A design review of an 81-residue minibinder against a tail fiber assembly protein

The target is a tail fiber assembly protein, possibly shown here as one domain of it; proteins of this family help bacteriophages build their tail fibers.

Target sequence: MSDIQKLQNEVLVLKGRAFDLNEVIAQKESELSVHRQLLSDLCSVLGIDASQPVTPEAVIGAVSALIPSVEVEKGAEDEADFGEEA

Starting design: SSAEKAAITKEILKTLIKSARLSRSNPEAFEFYRAAIAAVRKRTGEEEDEEELEEEEEEVNIAELIRLHKKLLALLKRLAA

Predicted complex (target, then binder):
Amino acid sequence: MSDIQKLQNEVLVLKGRAFDLNEVIAQKESELSVHRQLLSDLCSVLGIDASQPVTPEAVIGAVSALIPSVEVEKGAEDEADFGEEA
Amino acid sequence: SSAEKAAITKEILKTLIKSARLSRSNPEAFEFYRAAIAAVRKRTGEEEDEEELEEEEEEVNIAELIRLHKKLLALLKRLAA
């Protein structure tokens, strides 16, 4: 077996690996595009001004603001001050 | 309407969890969903359970991500109305 044949076999193996890596890259790029679109659509729905750079924190804060909070019933500050009776 | 908002909020949380599970291979997206889940749970007074996000082995599924994305937007629109 010649050294040239060994190198030719190695080239074929490397081409196969390069093909597989290119498919992984395409998959990753598609995922990134979906997530970027999500952030853009969230800004539209939440009414966030996109004329300036938008941080993930600002989007999460806007989402959180829509969520009804649990009413606090424990540790009320003004519960024991008796109040007015007849 | 208060009961409706609570039901919508529960569906938003489920949708965010499913989105996070599908996004494990993208650290920035995963952290976004994880932070959103924590913020929603803090508003409702529920405890965090990070194990839900790491127990599942899932292949990346772009079509499912798009479906979850549309569902999340519709739920948020209903909540804002």

Every structure and every effect on binding described here is a model's reasonable guess, not a laboratory measurement.

The starting binder lies against helical parts of the target between Gln27 and Leu66, and against the loop from Ile67 to Val70. Binder helix 2 supplies Phe32, which sits among target Leu39, Leu42, Pro56, Val59 and Ile60, and Arg43, which reaches the loop. Helix 4 runs along the target's Ser30 to Val45 stretch with Ile62, Ile66, His69 and Leu73, then meets Val63, Leu66 and Ile67 through Leu76, Leu79 and Ala80. Helix 1 adds Lys5 on Pro68 and Thr9 on Ile67. Each step below is compared with the running best, which at first is this design.

The first step is F32K/K77R. Phe32, on helix 2, fills the greasy patch just described, while Lys77, on helix 4, rests on target Val45. Seemingly, the F32K/K77R variant's predicted affinity for the target is far lower than that of the running best, so the starting design stays. The model gives no trustworthy placement for either new side chain. A likely reason is that lysine brings a charge to a patch that offers phenylalanine only oily neighbours.

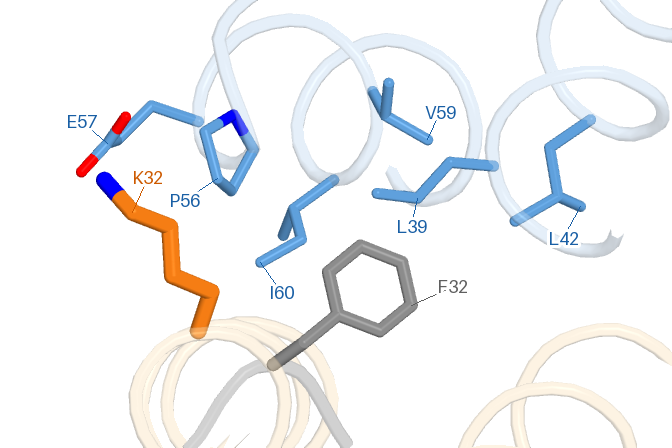
Close-up of F32K laid onto the earlier design's pose, with the old side chain gray, the new one orange and target residues including Leu39, Leu42, Val59 and Ile60 blue. The close-ups each come from a single predicted structure, whose polar contacts are dashed; the description keeps to bonds found in a majority of the models.

The second step is R43Y/L72M. Arg43's side chain hydrogen-bonds to the backbone of target Ser64 and Ile67 and lies against Ile67 and Ser69, while its own backbone pairs with that of Val70. Leu72, on helix 4, only grazes Leu38 and Leu42. Following R43Y/L72M, this binder is predicted to bind the target far more weakly, and the starting design is kept. No reliable pose emerges, so the new contacts cannot be read. Tyrosine lacks arginine's positive charge and long, flexible reach, which may cost the hold on the loop, though the share of L72M is unknown.

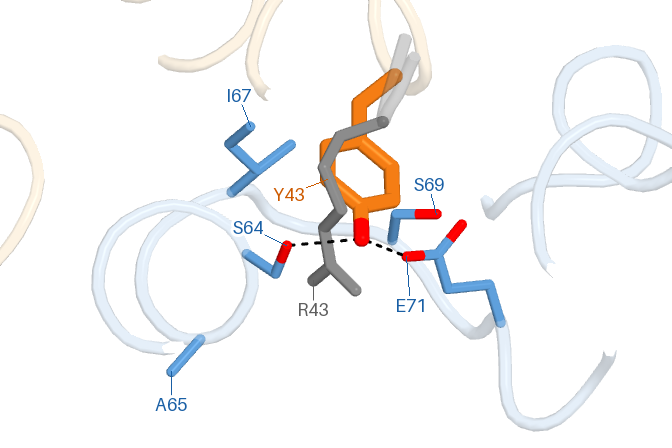
Close-up of R43Y near target residues Ser64, Ala65, Ile67, Ser69 and Glu71.

The third step is T9D/A80Y. Thr9, on helix 1, touches target Ile67, and Ala80, near the end of helix 4, sits on Leu66. Introducing T9D/A80Y is expected to lower binding to the target by a wide margin, and the running best is unchanged. Neither new residue can be placed with confidence. Aspartate puts a negative charge beside an oily isoleucine, and tyrosine puts a bulky ring where a small alanine was; either could be at fault, and the pair does not say which.

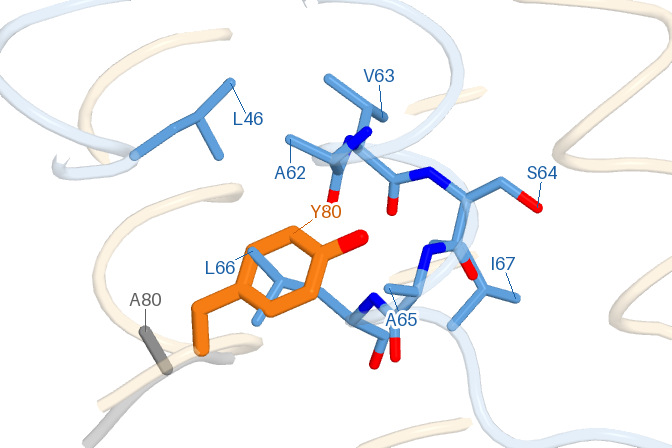
Close-up of A80Y laid onto the earlier design's pose, with target residues including Leu46, Val63, Leu66 and Ile67.

The next step is A39W/V40I, two neighbours on helix 2. Ala39 lightly brushes target Ile60 and Ser64, and Val40 rests on Ile67. Under the A39W/V40I variant, interaction with the target is predicted to be disfavoured, by a clear but not extreme amount, and the starting design remains the one to beat. Trp39 now covers Ile60, Gly61 and Ser64, and Ile40 keeps Ile67. Elsewhere Tyr33 gains a hydrogen bond to His35, and Ala36 reaches Ile60. More contact does not bring better predicted binding here; perhaps the large tryptophan demands room that a small alanine does not.

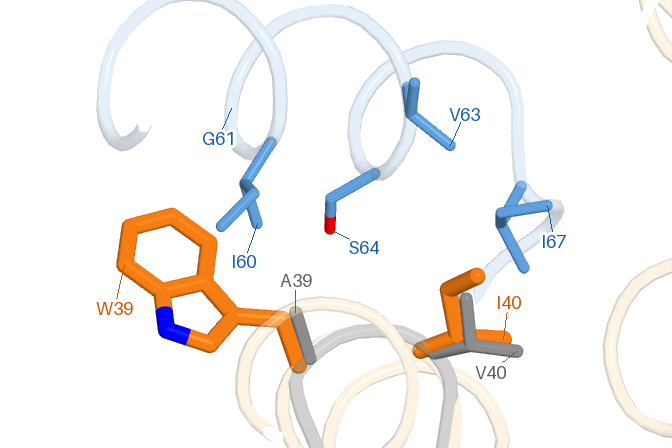
Close-up of A39W and V40I, with the old binder laid onto the new pose, near target residues Ile60, Gly61, Val63, Ser64 and Ile67.

Next comes R43K/H69N. Arg43 holds the loop as described above. His69, on helix 4, packs against target Gln37, Leu38 and Asp41 and hydrogen-bonds to Asp41. Seemingly, the R43K/H69N variant's predicted affinity for the target is higher than that of the running best, and this design is carried forward. Lys43 still hydrogen-bonds to the backbone of Ser64, keeps the backbone pairing with Val70, and packs on Ser64, Ile67 and Ser69. Asn69 gives up Asp41 but hydrogen-bonds to the backbone of Leu38. Ile62 also gains Val34, and Leu76 gains Leu66. Lysine may suit the loop by keeping the positive charge with a less bulky head group, but the two substitutions are not separated.

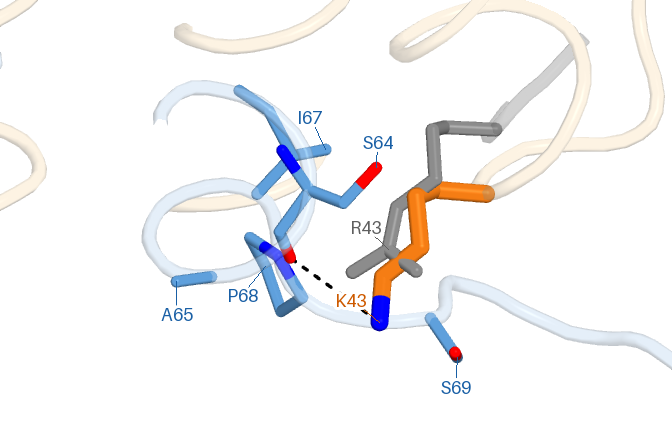
Close-up of R43K near target residues Ser64, Ala65, Ile67, Pro68 and Ser69.

The following step is T44R/K77R. Thr44, at Lys43's side on helix 2, merely skims target Ile67, Val70 and Glu71, while Lys77 lies on Val45. Following T44R/K77R, this binder is predicted to bind the target more strongly, and it becomes the running best. The contacts hardly show why: Arg44 only grazes Val70, and Arg77 lies on Val45 just as lysine did. An added positive charge near a target stretch rich in acidic residues could help at a distance, but that is a guess.

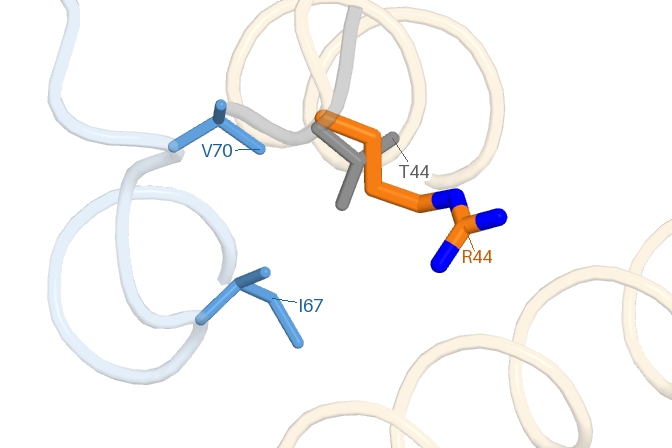
Close-up of T44R near target residues Ile67 and Val70.

Next is A35P/V40A, again on helix 2. Ala35 nestles against target Pro56, Val59 and Ile60, and Val40 covers Ile67. Introducing A35P/V40A is predicted to lower binding to the target severely, so the running best stands. The model settles on no dependable pose. Proline is poorly tolerated inside helices and may disturb the one that carries Phe32 and Lys43, while alanine offers Ile67 less oily surface; the two effects cannot be told apart.

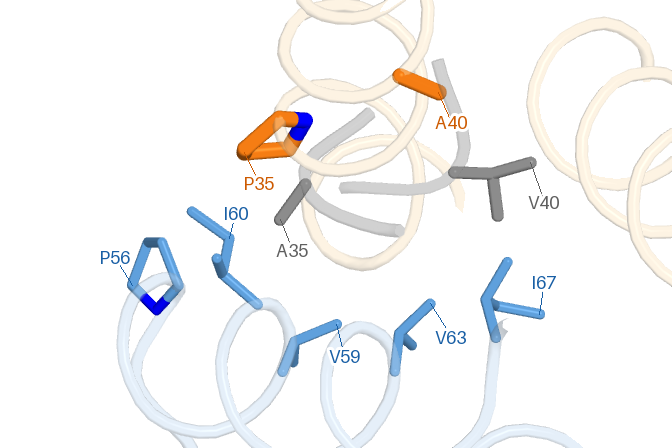
Close-up of A35P and V40A laid onto the earlier design's pose, near target residues Pro56, Val59, Ile60, Val63 and Ile67.

The next step is F32K/K43R. In the running best, Phe32 sits among target Leu39, Leu42, Cys43, Leu46, Val54 and Val59, and Lys43 holds Ser64, Ile67, Ser69 and Val70 on the loop. Under the F32K/K43R variant, interaction with the target is expected to be strongly disfavoured, and the running best is retained. Again there is no pose to trust. The loss fits the idea that a charged side chain is a poor substitute for phenylalanine in this oily pocket, although K43R may contribute.

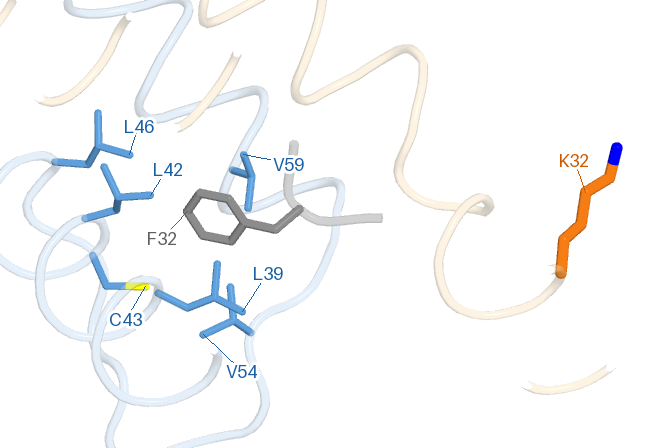
Close-up of F32K laid onto the earlier design's pose, with target residues Leu39, Leu42, Cys43, Leu46, Val54 and Val59.

Then comes I66R/L73I, both on helix 4. Ile66 packs on target Val34 and Leu38, and Leu73 on Asp41, Leu42 and Val45. Seemingly, the I66R/L73I variant's predicted affinity for the target is higher than that of the running best, and it takes over that place. Arg66 keeps Val34, and Ile73 keeps Asp41 and Leu42. The whole pose shifts: Lys5 meets Pro68, and Ser25 hydrogen-bonds to Glu31 and, through its backbone, to Lys28, while Asn26 loses His35 and both Glu28 and Ala29 lose Leu39. Arginine's long carbon chain can cover valine while its charge stays in water, which may be why it is accepted, but the shift blurs the cause.

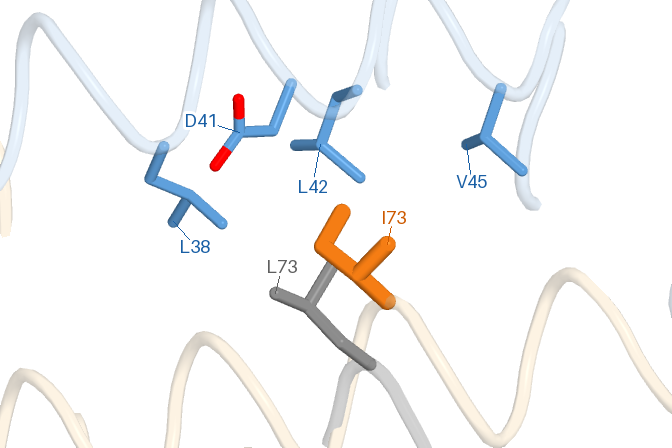
Close-up of L73I near target residues Leu38, Asp41, Leu42 and Val45.

The next step is K43R/N69M. Lys43 now hydrogen-bonds to the backbone of both Ser64 and Ile67, packs on Ser64, Ile67 and Ser69, and pairs backbone to backbone with Val70. Asn69 packs on Leu38. Following K43R/N69M, this binder is predicted to bind the target far more weakly, and the running best holds. Arg43 keeps its side-chain hydrogen bonds but loses the packing on Ser64 and the pairing with Val70; Met69 still covers Leu38. Tyr33 gains a hydrogen bond to His35 and Ile73 gains Leu38, yet Ser25 loses Glu31, and Phe32 loses His35 and Leu39. Arginine's bulkier head group may fit the loop less well, though methionine could share the blame.

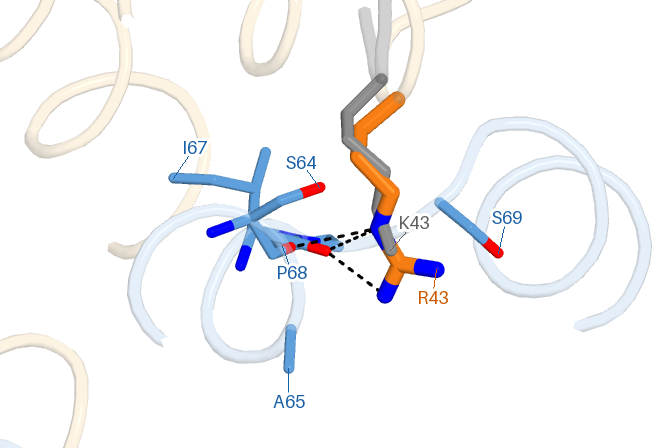
Close-up of K43R near target residues Ser64, Ala65, Ile67, Pro68 and Ser69.

Next is F32Q/N69R. Phe32 now packs on target His35, Leu39, Leu42, Val59 and Ile60, and Asn69 on Leu38. Introducing F32Q/N69R is predicted to lower binding to the target drastically, and the running best is not replaced. No credible placement is found for either residue. Glutamine is uncharged but still polar, so it probably cannot repay the lost oily contact; what N69R adds to the damage is unclear.

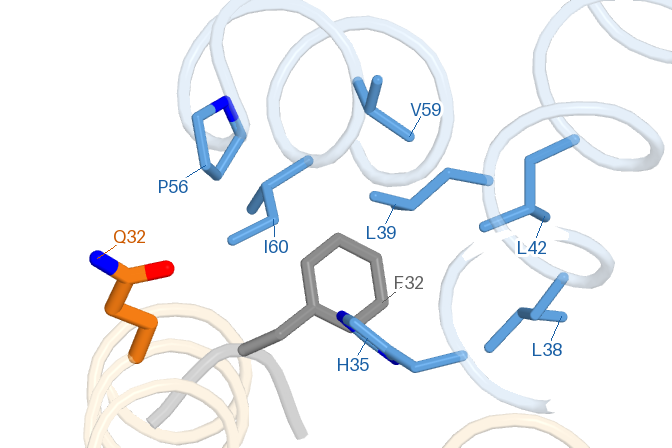
Close-up of F32Q laid onto the earlier design's pose, with target residues including His35, Leu39, Leu42, Val59 and Ile60.

The following step is V60I/R77K. Val60, in the loop before helix 4, touches target Gln27 and Glu31, and Arg77 rests on Val45. Under the V60I/R77K variant, interaction with the target is predicted to be essentially unaffected, and the running best is kept. Ile60 keeps Glu31 but not Gln27, Lys77 still lies on Val45, and Ile73 regains Val45. Both exchanges preserve the character of the side chain, oily for oily and positive for positive, which fits the small effect.

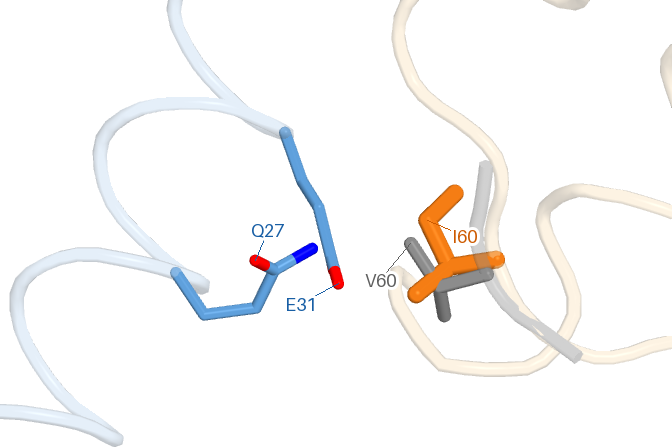
Close-up of V60I near target residues Gln27 and Glu31.

Next comes S1F/S2M, at the very start of the binder. Neither Ser1 nor Ser2 has a lasting contact with the target. Seemingly, the S1F/S2M variant's predicted affinity for the target is far lower than that of the running best, which therefore stays. Phe1 and Met2 find no steady contact either. Ile73 gains Val45 and Leu65 loses Val34, changes too small to explain so large a drop.

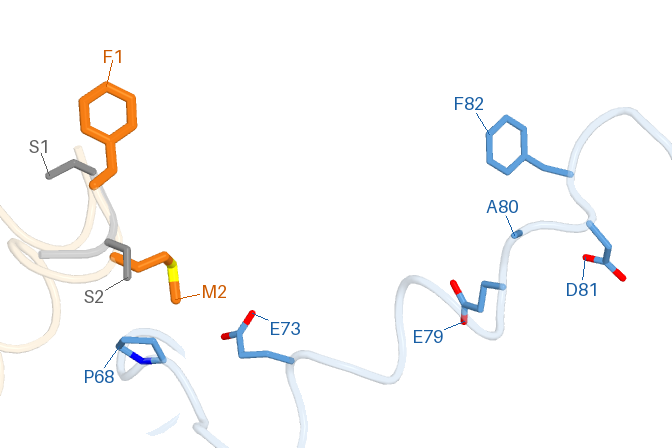
Close-up of S1F and S2M, with target residues including Pro68, Glu73, Glu79 and Phe82.

Then comes A29K/F32V on helix 2. Ala29 packs on target His35, and Phe32 on His35, Leu39, Leu42, Val59 and Ile60. Following A29K/F32V, this binder is predicted to bind the target far more weakly, and the running best survives. Lys29 keeps His35 and adds a hydrogen bond to it, but Val32 reaches only Pro56, and Ser25 loses its hydrogen bonds to Lys28 and Glu31. Valine is oily but small and has no ring, so it probably leaves much of phenylalanine's patch uncovered.

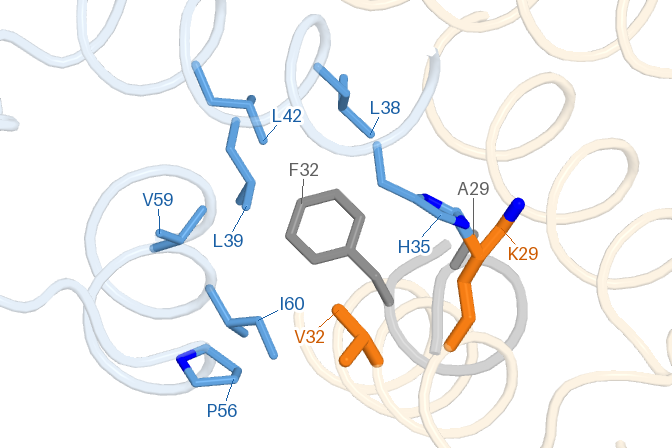
Close-up of F32V and A29K, with target residues including His35, Leu39, Leu42, Pro56 and Val59.

The next step is A6H/R77V. Ala6, on helix 1, has no steady contact with the target, and Arg77 lies on Val45. Introducing A6H/R77V is predicted to leave binding to the target about intact, and the running best is kept. His6 packs on Pro68 and hydrogen-bonds to Glu73, Val77 stays on Val45, and Ile73 gains Val45, while Leu65 loses Val34. The new polar contact may be offset by its cost or by R77V; the result cannot separate these.

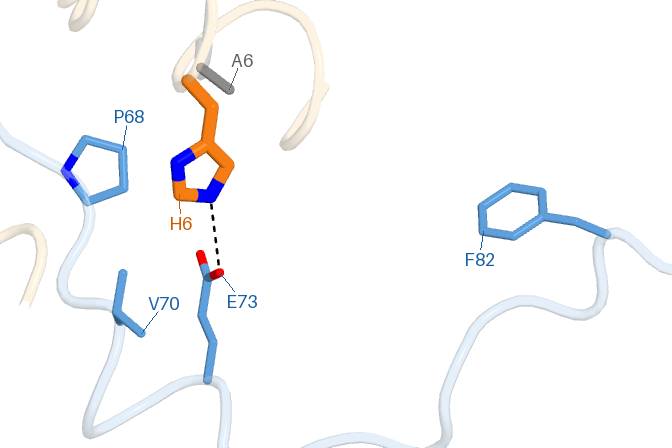
Close-up of A6H near target residues Pro68, Val70, Glu73 and Phe82.

The next step is S2T/R66I. Ser2 has no steady contact with the target, and Arg66 packs on Val34. Under the S2T/R66I variant, interaction with the target is expected to be disfavoured, plainly though not drastically, and the running best is unchanged. Ile66 covers both Val34 and Leu38, but the pose shifts. Asn26 gains His35 and Phe32 gains Cys43 and Val54, while Lys5 loses Pro68 and Ser25 loses its hydrogen bonds to Lys28 and Glu31. Thr2 still touches nothing steadily, so the return to isoleucine is the likelier cause: an oily residue may suit this spot less well than a charged one that can also face water.

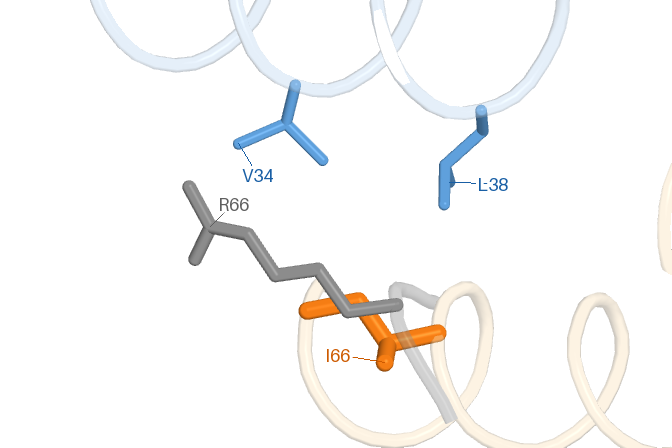
Close-up of R66I near target residues Val34 and Leu38.

The overall best is the design from the I66R/L73I step, which differs from the start by R43K, T44R, I66R, H69N, L73I and K77R. It is predicted to bind far better than the starting design, with a confidently modelled interface.

Final design: SSAEKAAITKEILKTLIKSARLSRSNPEAFEFYRAAIAAVRKKRGEEEDEEELEEEEEEVNIAELRRLNKKLIALLRRLAA

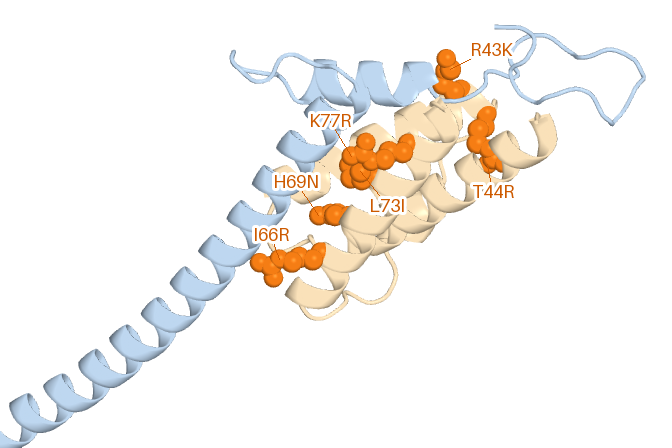
The whole final complex, with the target pale blue, the binder pale orange and the side chains that differ from the start shown as orange spheres.

What this target wants from a binder, as far as the predictions go, is first a large aromatic side chain at position 32, set among target His35, Leu39, Leu42, Val59 and Ile60. Lysine, glutamine and valine there all come with large predicted losses, each alongside another substitution. Position 43 favours lysine, which grips the Ser64 to Val70 loop; tyrosine, and a return to arginine, appear only in variants that fare much worse. On helix 4, the predictions favour arginine at 66 over Val34, and asparagine at 69 and isoleucine at 73 belong to improved designs, though neither is tested alone. Position 77 seems tolerant, since lysine, arginine and valine all rest on Val45. Arginine at 44 is favoured only as part of a pair. The predictions advise caution with proline at 35, a smaller residue at 40, a negative charge at 9 and bulk at 39 or 80, without proving any one of them guilty. They also disfavour the oily pair at positions 1 and 2, for reasons the contacts do not reveal. Adding contacts is not enough in itself: the tryptophan at 39 gains them and still fares worse.